# Refining a minibinder against a Microcystis HpaII family restriction endonuclease

The binder covered a varied surface on its target, an HpaII family restriction endonuclease from Microcystis: an exposed strand edge, a hydrophobic patch beside it, and loops rich in arginine. All structures were computer models, and each verdict on whether binding rose, fell or held was calculated rather than measured.

Target sequence: MGIIDTKRDQHDNFSFSIKSKLGQPPTIFNAGRRTVFIYRIESNNNLDILKLKELKSATKILITIRGQCQIVFDELKTREFTNTFYRNLILIDDSMPIIVANLLLNAYSGENNKSIIKLHEKMTMDNPCGYELQNVGEIYERKIKNFLTDITLGLKASEDWKKDNTPNGFLVVTKNGEVLSYYLLDRKTFEDCLFTQTKLDVPSRTRHDYGTIYQEEGNYYIKLCLQVRFR

Starting binder, 75 residues: MQKVRNKLDLPKGSNDLPKVIKAVIKHVKKLFGVKNVEFPEDSLKIVDEDDPDDDDPDDPDDIITYTFDLYLKPN

The binder's first strand paired with the backbone of target F14, F16 and I18. Its first helix lay across target I18, L171 and V179, and its acidic loop reached target R34, K156 and R229. Each step made one or more swaps in the reference, the best design up to that point, and was compared with it.

## 1. K3L

Binder K3, in the first strand, made a backbone hydrogen bond with target F14. With leucine there, computed binding was essentially unchanged, and the swap was not kept. Leucine preserved the bond and leaned on target N13, suggesting that the backbone mattered more here than the side chain.

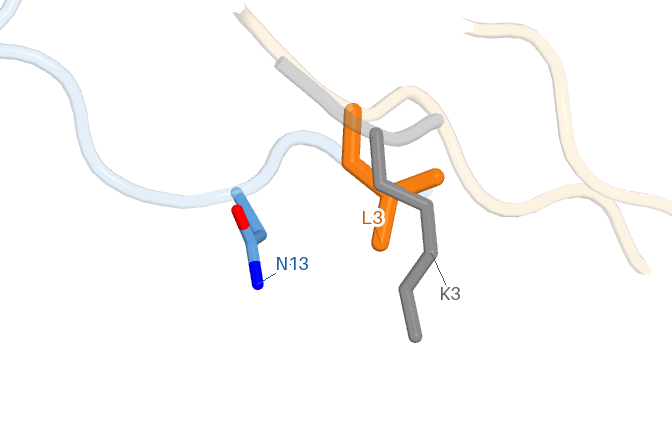
Binder K3L beside target N13, with the old side chain gray, the new one orange and target residues blue. Only one of the repeated predictions is pictured each time, with dashes for its possible hydrogen bonds; the text goes by what most predictions agree on, which may be fewer bonds.

## 2. V4I

Next along the strand, binder V4 rested against target F16. The isoleucine variant was expected to be a far weaker binder and was dropped. It could not be placed reliably on the target, so crowding by the extra methyl group was only a possible explanation.

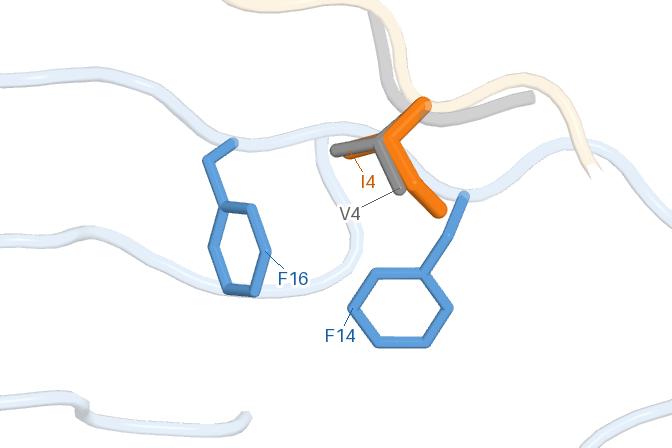
Binder V4I, overlaid on the earlier design's pose, with target F14 and F16.

## 3. N6V and D53S

Binder N6, in the first strand, touched target I18. Binder D53, in the acidic loop, bonded to the backbone of target R33 and formed a salt bridge with target R34. Together the swaps gave a large predicted loss and were discarded. No dependable binding arrangement emerged, and this step alone could not assign blame to either.

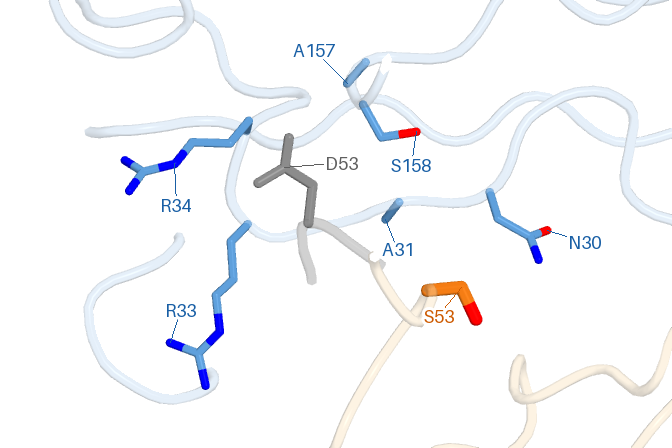
Binder D53S, overlaid on the earlier design's pose, near target R33, R34 and S158.

## 4. D53E

This swap lengthened binder D53, the partner of target R33 and R34, while keeping its charge. The prediction was neutral, so the reference stood. Glutamate lay against target R33 but lost the backbone bond and salt bridge, hinting that neither was essential.

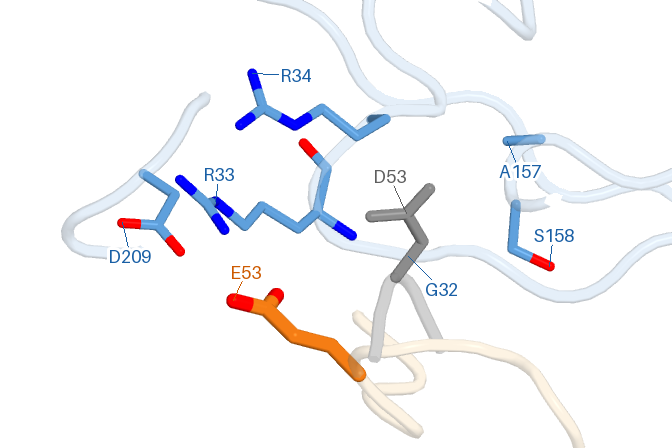
Binder D53E near target G32, R33 and R34.

## 5. Q2H and F32E

Binder Q2, in the first strand, grazed target D12, while binder F32, in the helix, sat against target I4 and F14. Computed binding held about level, and neither swap was kept.

Histidine contacted target I4, whereas glutamate only brushed target I3 and I4. Binder K19 gained contact with target L22, but binder D9 lost its salt bridge to target K19. Gains and losses may have cancelled.

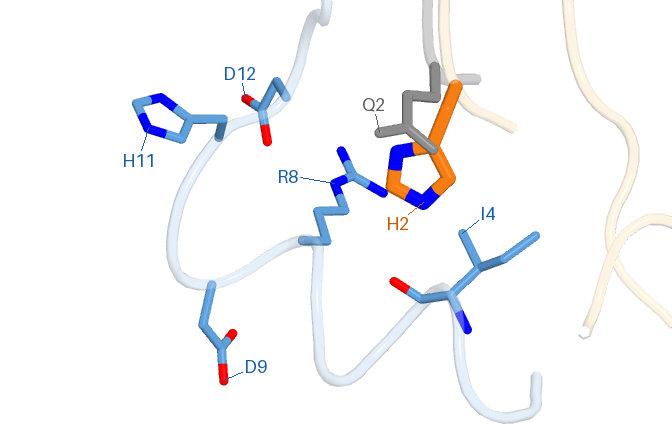
Binder Q2H near target I4, R8 and D12.

## 6. D61E

In the loop, binder D61 hydrogen-bonded to target Q227 and paired with target R229, close to the like charge of target D201. Glutamate brought no clear predicted change and was not retained. Only the salt bridge remained, so relief from repulsion may have offset the lost hydrogen bond.

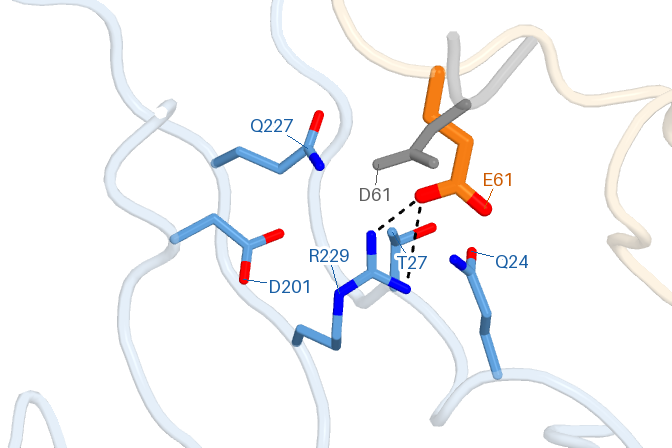
Binder D61E with target D201, Q227 and R229.

## 7. D58E

Binder D58, also in the loop, had no consistent partner on the target. The variant was expected to bind about as well as the reference, which stayed. Glutamate reached target P203, while binder D61 lost its contacts with target Q227 and D201. The loop seemed to trade contacts without profit.

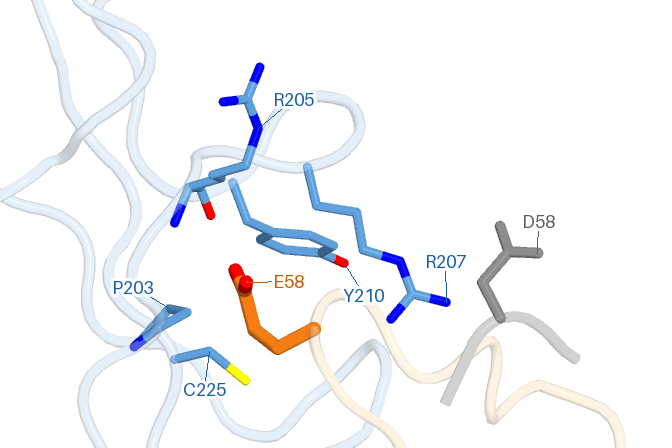
Binder D58E near target P203, R205 and R207, with the old binder overlaid on the new pose.

## 8. D59E

The neighboring binder D59 skimmed target A31, R207 and Q227. Lengthening it was computed to be neutral and was not carried forward. Glutamate only grazed target R207, and binder D55 gained a salt bridge with target R33. Exposed charge pairs compete with water, which may explain the lack of benefit.

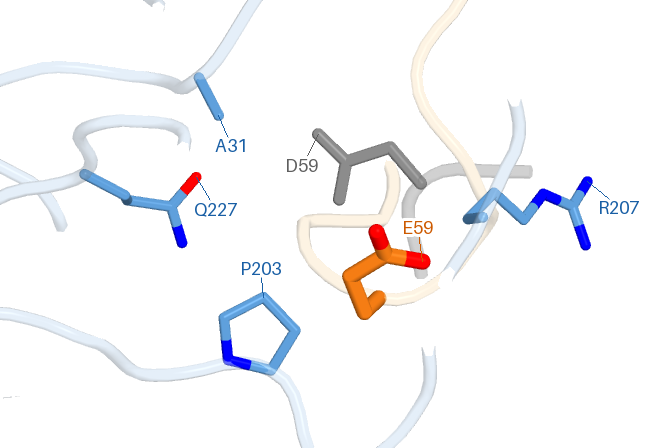
Binder D59E with target A31, R207 and Q227.

## 9. L10M

Binder L10, late in the first strand, made glancing contact with target S20. Computed binding went down with methionine, and the swap was rejected.

Methionine settled against target S20, and binder V20 gained contacts with target L22 and V173. However, binder V24 left target L171, and binder H27 lost its hydrogen bonds to target V179 and S181. A closer local fit may have displaced the helix.

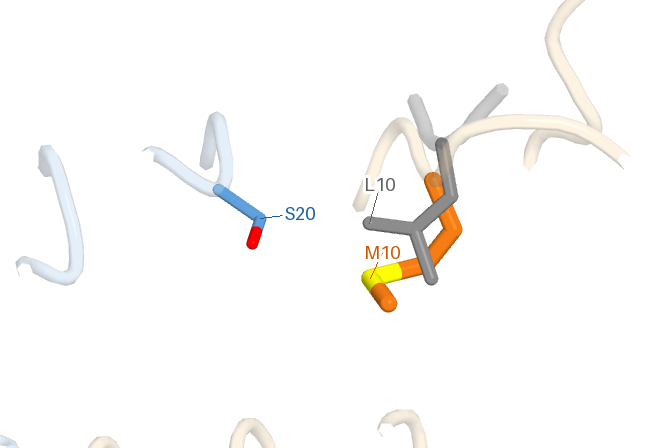
Binder L10M beside target S20.

## 10. K7W

Binder K7 paired through its backbone with target F16 and I18. Tryptophan left predicted binding much the same and was not adopted. It kept those bonds and added contact with target S15. As at binder position 3, strand pairing appeared to tolerate a very different side chain.

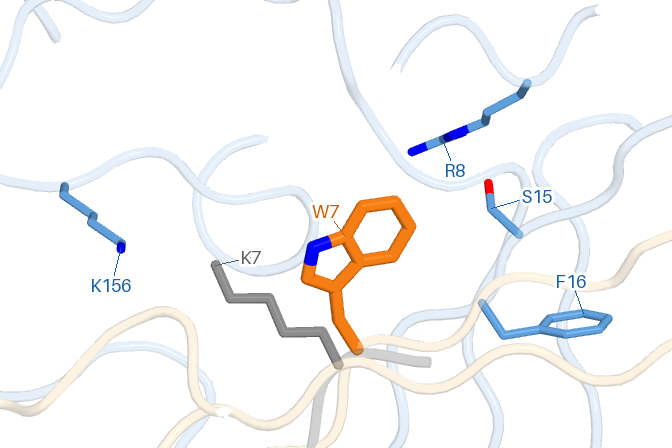
Binder K7W near target S15, F16 and K156.

## 11. Q2R

Binder Q2, in light contact with target D12, was now swapped on its own. The result was a predicted gain, and the variant became the reference. Arginine still only grazed target D12, so the contacts did not explain the gain. Longer-range attraction to target D9 and D12 was one possibility.

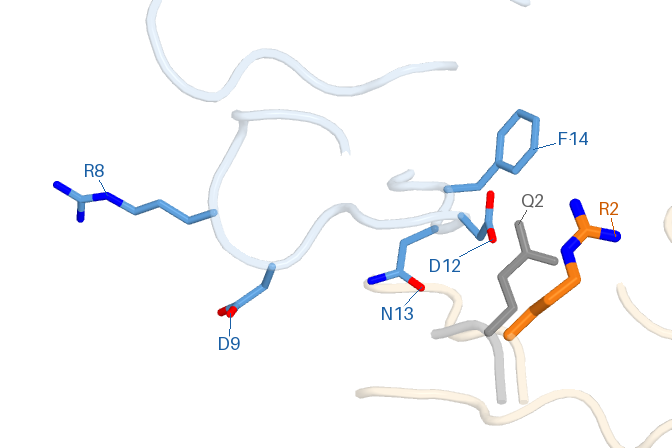
Binder Q2R near target R8, D9 and D12.

## 12. L10P

Proline replaced binder L10, the strand residue that skimmed target S20. The swap was computed to be highly unfavorable and was discarded. Proline found no lasting partner, and binder D9 lost a backbone bond that the reference made with target I18. Proline restricts the backbone and lacks an amide hydrogen, so it probably distorted the strand.

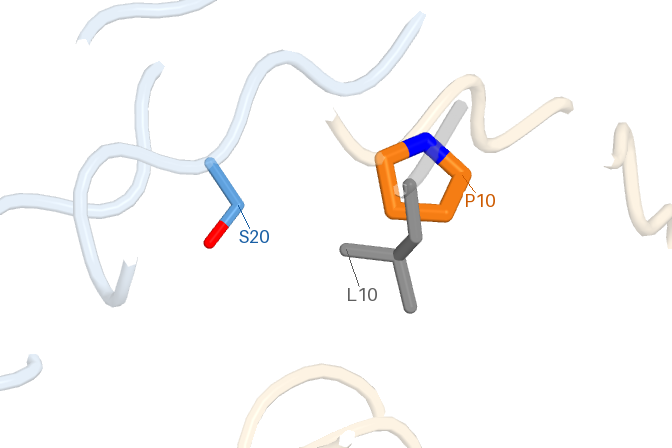
Binder L10P beside target S20.

## 13. V24I

In the helix, binder V24 nestled against target I18 and L171. Computed binding went down sharply with isoleucine, so valine stayed. Isoleucine kept both partners and also reached target V179, leaving no obvious cause in the contacts. The site may have been too snug to accept extra bulk without strain.

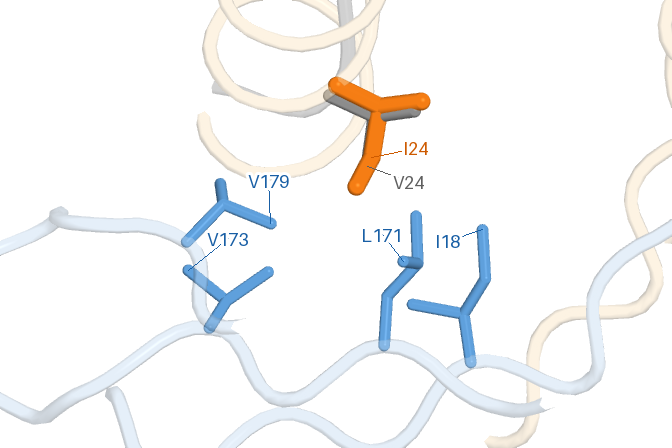
Binder V24I among target I18, L171, V173 and V179.

## 14. D16R

Binder D16, early in the helix, lay against target L22. Reversing its charge produced a large predicted loss, and the reference was retained. Arginine touched the same residue, so the contacts gave no explanation. An electrostatic penalty was plausible, since acidic residues tend to stabilize the start of a helix.

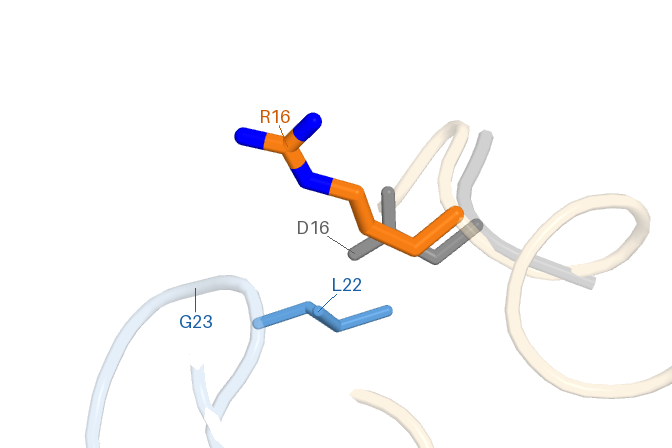
Binder D16R with target L22 and G23.

## 15. D53S

Binder D53, which in this reference rested on target R34, became serine with no accompanying swap. Predicted binding scarcely moved, and aspartate was kept. Serine made no stable target contact, again suggesting that this position contributed little. That pointed to N6V as the likelier cause of the loss in step 3, although the reference had since changed.

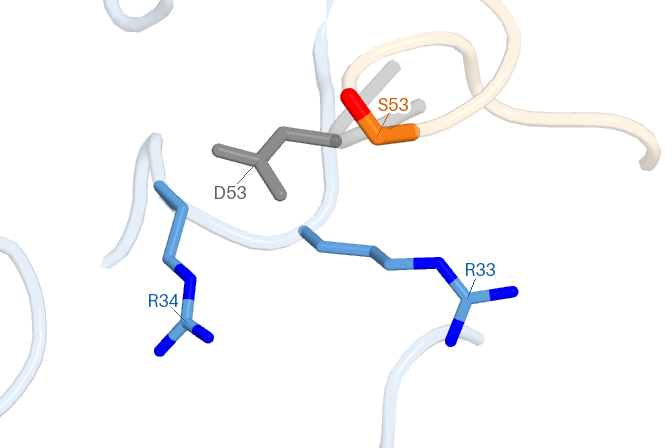
Binder D53S with target R33 and R34.

## 16. A23L

Binder A23, in the helix, only just reached target V173, G177 and V179. The leucine variant was expected to be a stronger binder and became the reference, with Q2R still in place. Leucine fitted against target G177. Glycine has no side chain, so the larger residue probably filled open space at the rim of the hydrophobic patch.

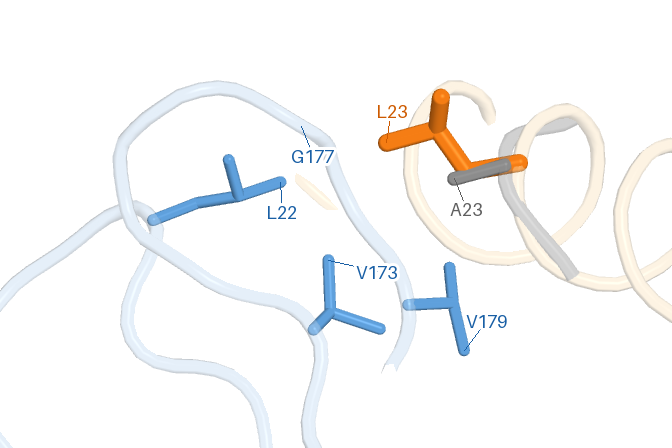
Binder A23L near target V173, G177 and V179.

## 17. D59W

In the current reference, binder D59 formed a salt bridge with target R207. Tryptophan was computed to be about equivalent and was not taken forward. Its ring lay against target P203, Y210 and C225, while binder D61 lost its hydrogen bond to target Q227. Nonpolar contact apparently made up for the lost polar interactions.

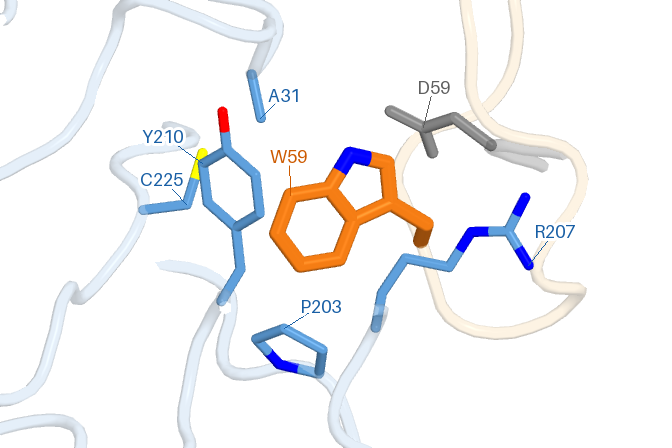
Binder D59W near target P203, R207, Y210 and C225, with the old binder overlaid on the new pose.

## 18. L31E and I63K

Binder L31, in the helix, contacted target F16 and Y183, while binder I63, in the third strand, brushed target T27 and N30. Computed binding went up, and both swaps entered the reference.

Glutamate lay against target Y183 and hydrogen-bonded to it. Lysine bonded to target N30, despite approaching the positive charge of target K19, and binder F32 gained contact with target F16. The new hydrogen bonds may have helped, but neither swap was tested alone.

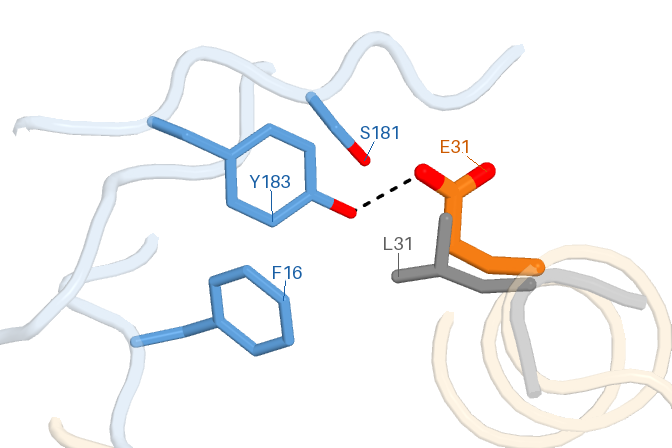
Binder L31E with target F16, S181 and Y183.

## The resulting design

The best design carried Q2R, A23L, L31E and I63K. It was expected to be a far stronger binder than the starting design, and its interface was modelled with confidence.

Final sequence: MRKVRNKLDLPKGSNDLPKVIKLVIKHVKKEFGVKNVEFPEDSLKIVDEDDPDDDDPDDPDDKITYTFDLYLKPN

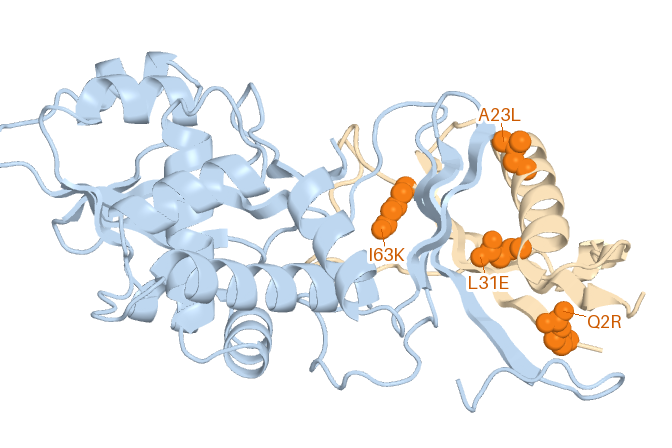
The whole final complex, with the target pale blue, the binder pale orange and side chains that differ from the start as orange spheres.

## What this target wanted from a binder

The predictions favored a strand whose backbone, at binder positions 3, 5 and 7, paired with target F14, F16 and I18. Binder positions 3 and 7 accepted hydrophobic replacements, whereas V4, L10 and probably N6 were best left alone. Arginine was preferred at binder position 2.

On the helix, the models favored compact valine at binder position 24 against target I18 and L171, a larger leucine at 23 over target G177, and aspartate rather than arginine at 16. Binder H27 supplied hydrogen bonds to target V179 and S181. Binder E31 and K63, both able to form hydrogen bonds, were favored as a pair.

The acidic loop faced the target's arginines, but single swaps at binder positions 53, 58, 59 and 61 made little predicted difference. The changes to avoid, by these predictions, lay in the binder's first strand and helix: isoleucine at 4 or 24, methionine or proline at 10, and arginine at 16.